# Editing a minibinder against a KEOPS Pcc1-like subunit

The target is the Pcc1-like subunit of the KEOPS complex from Halobacteriales, or possibly one domain of it.

Target sequence: MYLSPAVRTARDDPTDGVTTRLTIRPTDDAEPVRAVVAEHGTVEAVTRFGSVRATVPEPAVEPLLDALPETETVETWTAVADDDGAEG

Starting minibinder, 89 residues: SNEEVYKELMSLLEEHPKLAAKFLRVLKRSKNYDPETRRIIARLVDAAKGKSVLVVLETAKKIVRLIYERYGLVVYTVIETFDDIIKNQ

The two are predicted to dock like this:
């Protein structure tokens, strides 16, 4: 399971009261992953490429990662509207 | 496969060259990469600022290639980001 640098930081040094946007790529089926995510945070979407998008409190990242079924990657995602609030 | 997704992303960039500038801004803010890769991306994005659509597009392709070469599987997150930009226009 690959963890991006931001995910490793949230796992190892979480900040109380801070949430993170995760994108989780299942090895196989998205439904078991979605079910685990729902226990630790909010499922935002399942993308057309099969990734599960979530919003998770940073302190919940480690227990989430420990509970995940067969998973290829866990990364962060950037909401395109949030980061580009004005035309650049 | 990773290679198929990479090729699809390159094709999508060609189909939507005017979206490359927003794509570069989003890639510059991504925390999915190690500090060295983030510095390289930031330098490439900054160098393309204010340039033509073609220069910006070629910069986006260079960054996608860098990410693919260094991270492979991360290319799925990159295409999903561009897909969001397409849907949000």
């Amino acid at each position: 399971m690959y963890l991006s640098p931001a995910v490793r930081t949230a796992r190892d040094d979480p900040t109380d009261g801070v949430t993170t946007r995760l994108t989780i790529r299942p090895t196989d089926d998205a439904e078991p992953v979605r079910a685990v995510v729902a226990e630790h945070g909010t499922v935002e979407a399942v993308t057309r490429f099969g990734s599960v998008r979530a919003t998770v409190p940073e302190p919940a990242v480690e227990p989430l990662l420990d509970a995940l079924p067969e998973t290829e990657t866990v990364e962060t995602w950037t909401a395109v509207a949030d980061d580009d609030g004005a035309e650049g | 496969s990773n290679e198929e997704v990479y090729k699809e992303l390159m094709s999508l960039l060609e189909e939507h060259p005017k979206l490359a500038a927003k794509f570069l801004r989003v890639l510059k803010r991504s925390k999915n990469y190690d500090p060295e890769t983030r510095r390289i991306i930031a330098r490439l994005v900054d160098a393309a600022k204010g340039k033509s659509v073609l220069v910006v597009l070629e910069t986006a392709k260079k960054i996608v290639r860098l990410i693919y070469e260094r991270y492979g599987l991360v290319v799925y997150t990159v295409i999903e980001t561009f897909d969001d930009i397409i849907k949000n226009q």

None of these binders has been made or tested, so every structure and binding effect is a prediction.

## Helix 5 and the loop at Asn32

Could E80F give the binder a tighter hold on the target? No, the predicted hold is far looser. Glu80, on binder helix 5, hydrogen-bonds to the target's Thr47 and Ser51 and rests against Phe49. Phenylalanine cannot make those bonds, which may be why the variant has no reliable bound position.

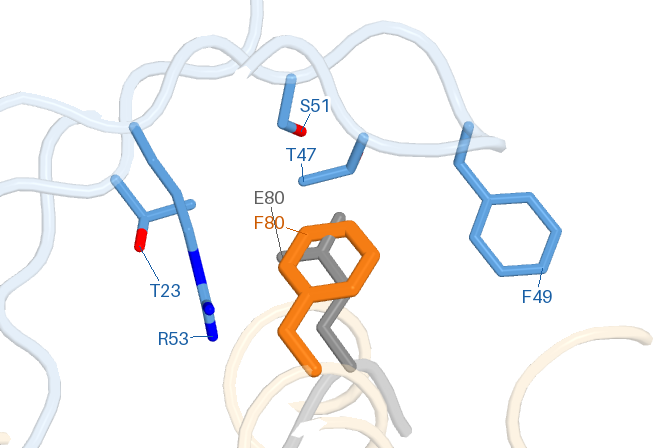
E80F, with the old side chain in gray, the new one in orange, and target residues including Thr47, Phe49 and Ser51 in blue. The close-ups each come from a single predicted structure, whose polar contacts are dashed; the text goes by what most predictions agree on, which may be fewer bonds.

Is binding enhanced by the variant with N32F and T77K? No, predicted binding is greatly diminished. The binder's loop residue Asn32 hydrogen-bonds to target Ser4 and Thr76, while Thr77 on helix 5 bonds to target Glu75. The variant cannot be placed with confidence, and either edit could be responsible.

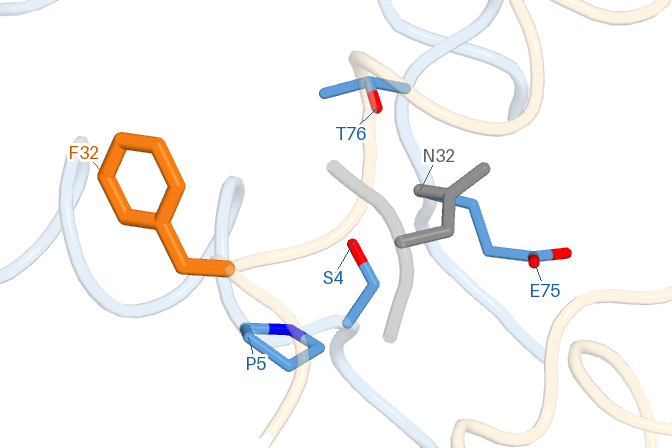
N32F overlaid on the earlier design's pose, with target Ser4, Pro5, Glu75 and Thr76.

Does the variant with T77F alone bind more tightly than the starting design? No, predicted binding is weaker. The ring still lies against target Glu75 but lacks threonine's hydrogen bond, a loss that seems to outweigh a new bond from binder Glu80 to target Thr23.

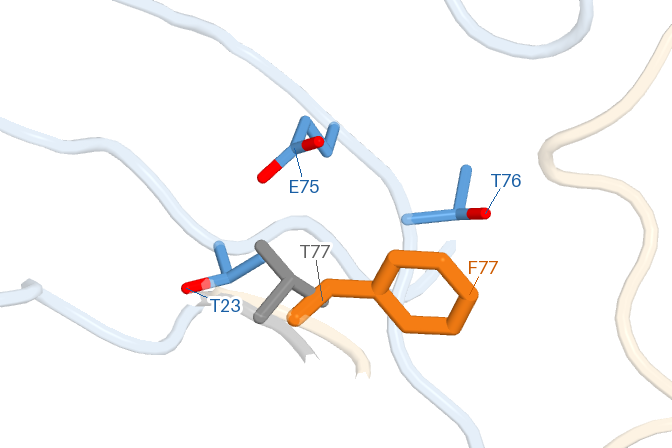
T77F with target Thr23, Glu75 and Thr76.

Could K87I boost the binder's affinity? Yes, it is predicted to, and the edit is carried forward. Neither lysine nor isoleucine at this helix 5 position keeps up a contact with the target. Binder Lys22 newly meets target Val80, but the contacts offer no direct explanation for the gain.

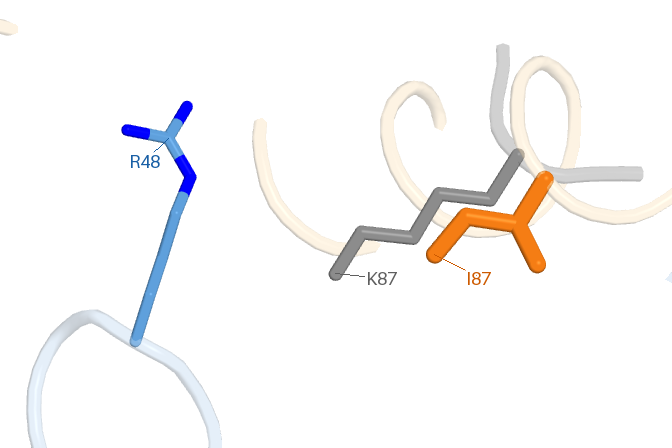
K87I with target Arg48.

## Helix 2 and its neighbors

Could R25Y with E80S tighten the hold? No, the modelled hold is looser than that of the best design so far. On helix 2, tyrosine still touches target Asp83 but gives up arginine's salt bridge to it. Serine at binder position 80 appears too short to keep the bonds to target Thr47 and Ser51. Either loss could matter.

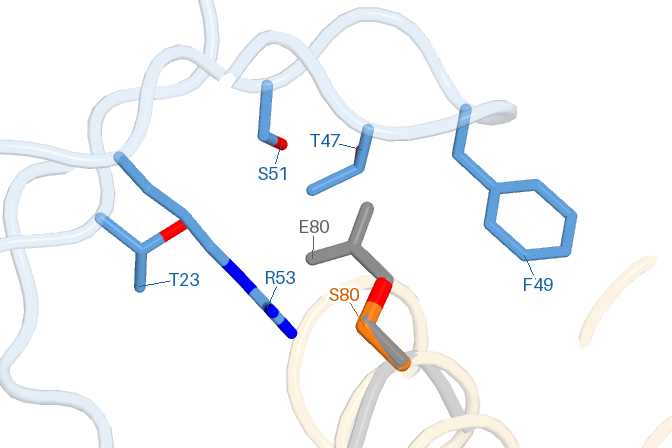
E80S with target Thr47, Phe49, Ser51 and Arg53.

Is binding enhanced by N32Y? No, it is predicted to fall sharply. No dependable bound arrangement emerges, which suggests that a large ring does not fit where the small amide of binder Asn32 bonds to target Ser4 and Thr76.

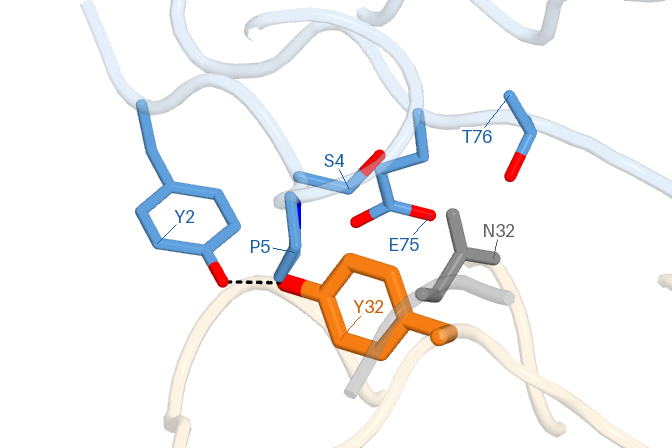
N32Y with target Tyr2, Ser4, Glu75 and Thr76.

Does the R29E variant bind more tightly than the best design so far? No, computed binding is essentially unchanged, and the edit is not kept. Arg29 on helix 2 leans on target Thr78 and bonds to the backbone of Ala79, whereas glutamate finds no lasting partner. Those contacts apparently contribute little.

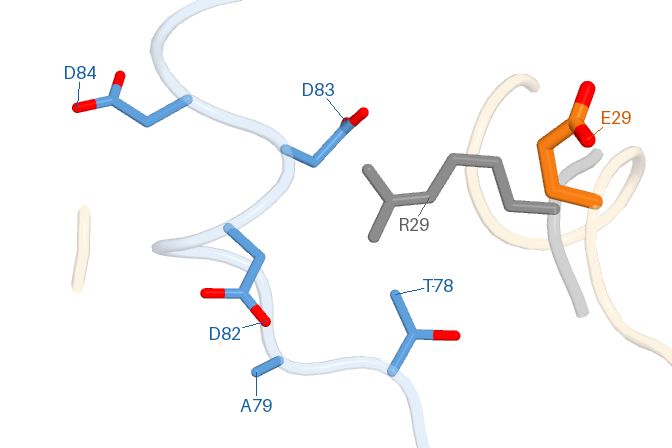
R29E with target Thr78, Ala79, Asp82 and Asp83.

## Along helices 5 and 1

Could V74Y with D83Q boost affinity? No, this helix 5 pair is expected to reduce it. Binder Tyr74 keeps valine's contact with target Glu75 and adds packing and a hydrogen bond with target Tyr2. Neutral glutamine at binder position 83, however, loses the salt bridge to target Arg48. That may cancel any benefit, though the two effects cannot be separated.

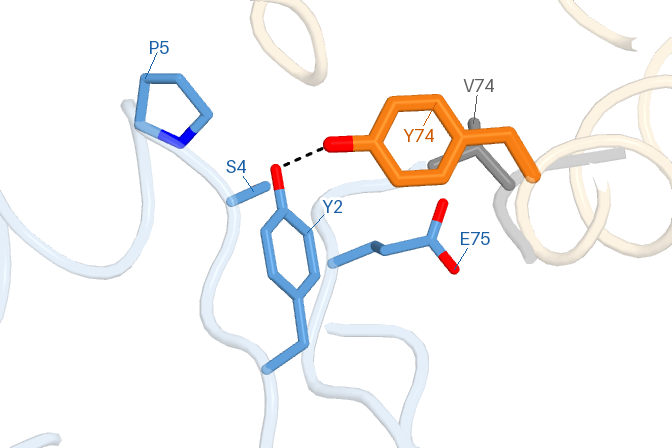
V74Y with target Tyr2, Ser4, Pro5 and Glu75.

Could Y76D give the binder a firmer hold? No, the predicted hold is much looser. Tyr76 on helix 5 lies against the target's Arg25 and Phe49. Aspartate forms a salt bridge with that arginine but leaves Phe49, and the bridge from binder Glu8 to target Arg48 also disappears. An added charge pair seems a poor substitute for a broad aromatic surface.

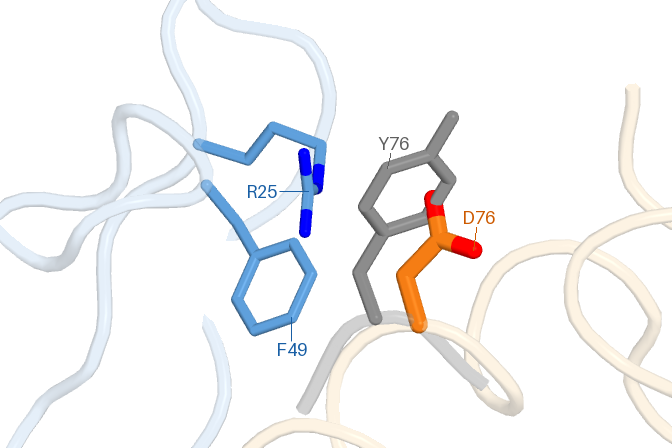
Y76D with target Arg25 and Phe49.

Is binding enhanced by the V5W variant? No, modelled binding is greatly diminished. Both valine and tryptophan on helix 1 touch target Phe49, but binder Tyr76 now loses that ring, and binder Glu8 loses its bridge to target Arg48. The bulky indole probably disturbs its neighbors.

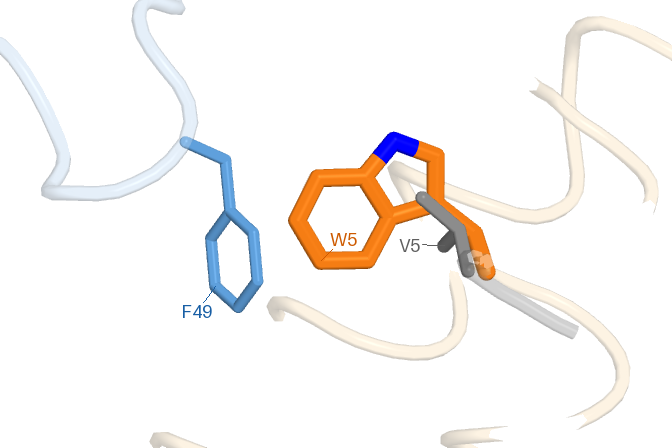
V5W with target Phe49.

Does the variant with L73R and V74L bind more tightly than the best design so far? Yes, it is predicted to, and both helix 5 edits are carried forward alongside K87I. Binder Arg73 keeps leucine's contact with target Thr73 and reaches Glu72, forming a salt bridge and a hydrogen bond to its backbone. Binder Leu74 extends valine's packing from target Glu75 to Tyr2 and Thr73 as well. Matched charges and fuller packing are both plausible causes, and neither edit can take sole credit.

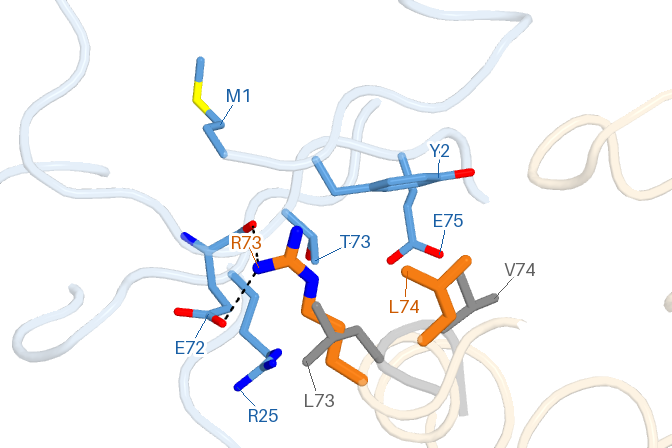
L73R and V74L with target Tyr2, Glu72, Thr73 and Glu75.

## Around the target's serines and threonines

Could N32Y boost affinity in this updated binder? No, it is expected to reduce it severely. Binder Asn32 here bonds to target Ser4 and Thr76 and also has a backbone hydrogen bond with target Tyr2. With tyrosine there is again no trustworthy placement, consistent with a site too snug for a ring.

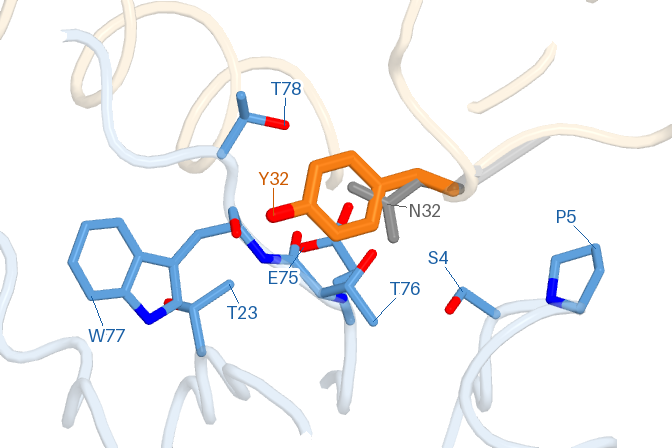
N32Y superimposed on the earlier design's pose, with target Ser4, Glu75, Thr76 and Trp77.

Could E80F tighten the updated binder's hold? No, the computed hold is far looser. Glutamate's bonds to target Thr47 and Ser51 are beyond a nonpolar ring, and how the variant would sit is once more uncertain. The neighboring target Phe49 does not appear to make this a good place for an aromatic.

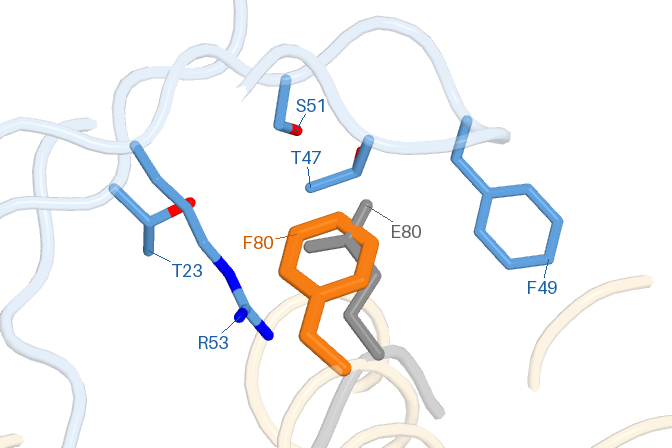
E80F with target Thr23, Thr47, Phe49, Ser51 and Arg53.

Is binding enhanced by T77G? No, predicted binding drops steeply. Glycine loses threonine's hydrogen bond to target Glu75 and nearly all its packing there, while helix 1 loses contacts with target Arg48 and Phe49. Glycine also tends to destabilize helices, which may add to the cost.

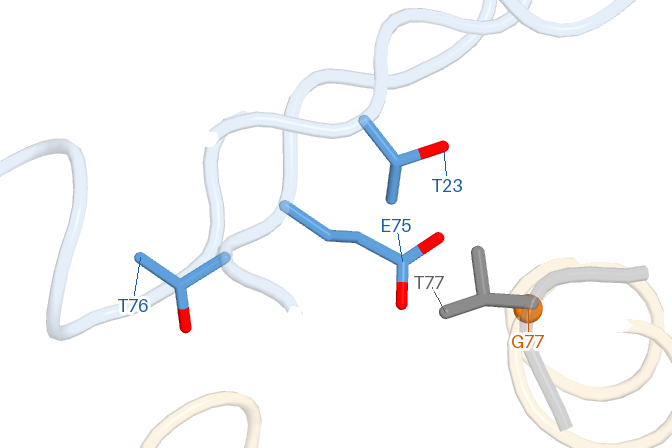
T77G with target Thr23, Glu75 and Thr76.

## The target's loops at Arg48 and Asp83

Does the L12Y variant bind more tightly than the best design so far? No, modelled binding is weaker. Leu12 on helix 1 only grazes target Arg48, and tyrosine adds a hydrogen bond to it, so the contacts do not explain the decline.

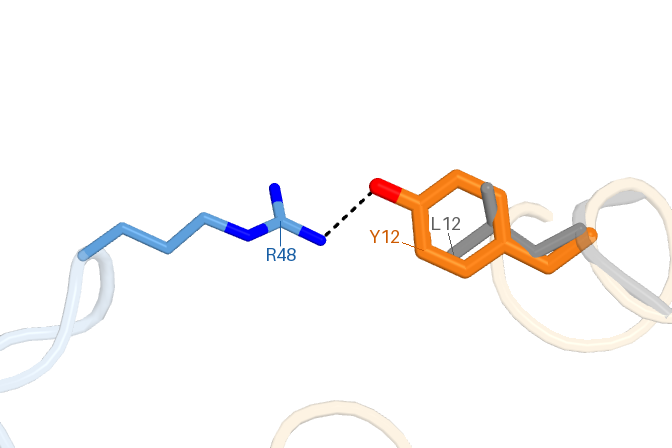
L12Y with target Arg48.

Could V26R with D83M boost affinity? No, a large reduction is predicted. Val26 on helix 2 rests on target Thr78. Arginine bonds to that residue's backbone, touches target Val80 and pairs with target Asp83. Meanwhile, replacing the binder's own Asp83 removes its bridge to target Arg48, and other binder residues lose packing against target Phe49 and Val80. The lost bridge, crowding by arginine or both could be to blame.

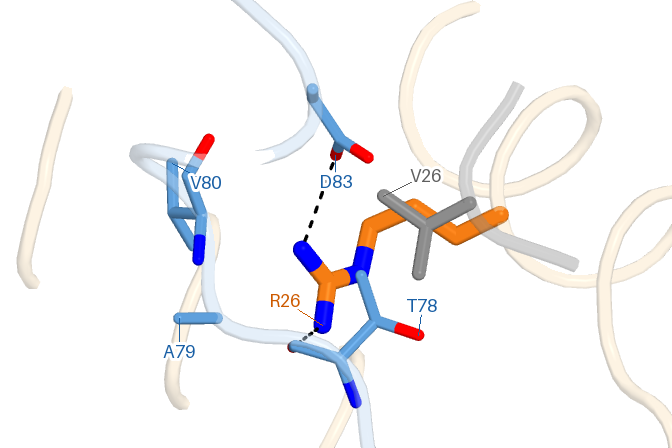
V26R with target Thr78, Ala79, Val80 and Asp83.

Could R29K with D83L give a tighter hold? No, the predicted hold is much looser. Binder Arg29 only brushes the target in the best design so far, and lysine gains a salt bridge to target Asp83. Binder Leu83 sits against target Arg48 and Phe49 but cannot pair with the arginine's charge, and binder Val5 loses Phe49. Suspicion again falls on the missing aspartate, although it is never edited alone.

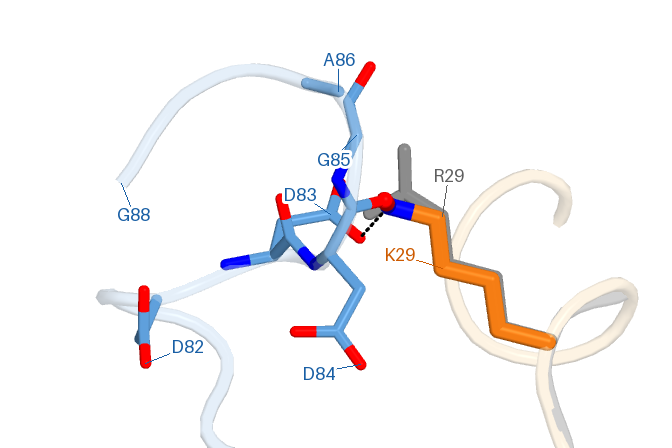
R29K with target Asp82, Asp83 and Asp84.

## The sites at target Ser4 and Ser51

Is binding enhanced by N32Q? No, computed binding is greatly diminished. Glutamine keeps the backbone bond with target Tyr2 and the contact with Glu75 but loses the bonds to Ser4 and Thr76. Binder Arg73 also loses its bridge to target Glu72. One extra methylene apparently puts the amide out of position.

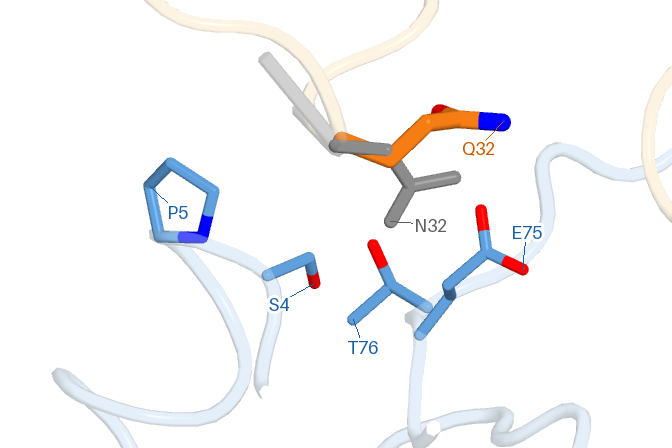
N32Q with target Ser4, Pro5, Glu75 and Thr76.

Does the variant with K22R and E80D bind more tightly than the best design so far? No, predicted binding is far weaker. Lys22 on helix 2 touches target Val80 and bonds to its backbone, while arginine makes only glancing contact. Binder Asp80 keeps the bonds to target Thr47 and Ser51, but target Phe49 loses its packing with binder positions 5, 76 and 80. Both charges are preserved, so length or shape at either site is the likely problem.

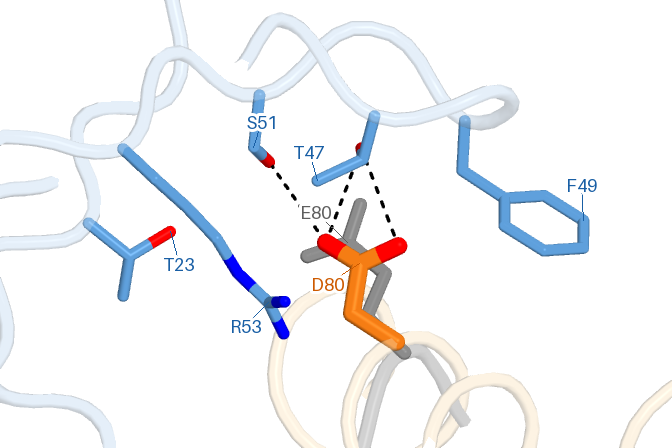
E80D with target Thr47, Phe49, Ser51 and Arg53.

## What this target wants from a binder

The best design overall carries K87I, L73R and V74L, and it is predicted to bind far better than the start, with a confidently modelled interface.

Final sequence: SNEEVYKELMSLLEEHPKLAAKFLRVLKRSKNYDPETRRIIARLVDAAKGKSVLVVLETAKKIVRLIYERYGRLVYTVIETFDDIIINQ

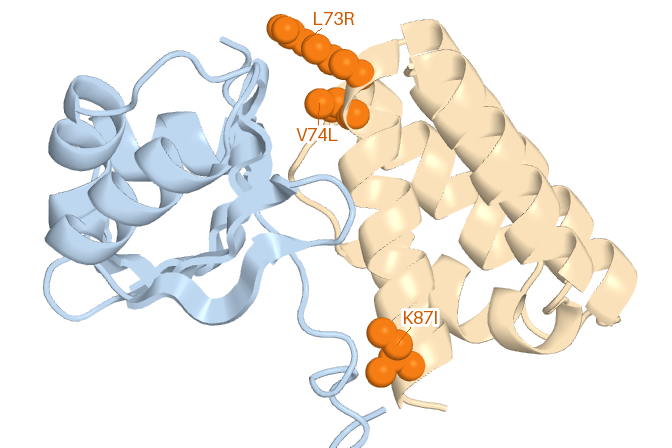
The whole final complex, with the target in pale blue, the binder in pale orange and the side chains changed from the start as orange spheres.

The predictions favor closely fitted polar side chains on the binder: Asn32 for target Ser4 and Thr76, Thr77 for target Glu75, and Glu80 for target Thr47 and Ser51. Around target Phe49, they favor a small hydrophobic residue at binder position 5 and an aromatic one at 76. An acid at binder position 83, facing target Arg48, also looks worth keeping, though that evidence comes only from paired edits.

The predicted gains come from binder Arg73 and Leu74 together, which offer a positive charge to target Glu72 and broader packing near target Tyr2, and from binder Ile87, whose role is unexplained. The predictions argue against rings at binder positions 32, 77 and 80, large aromatics at 5 and 12, glycine at 77, aspartate at 76, and even a slightly longer amide at 32. They favor new contacts that leave the existing hydrogen bonds and the packing around target Phe49 intact.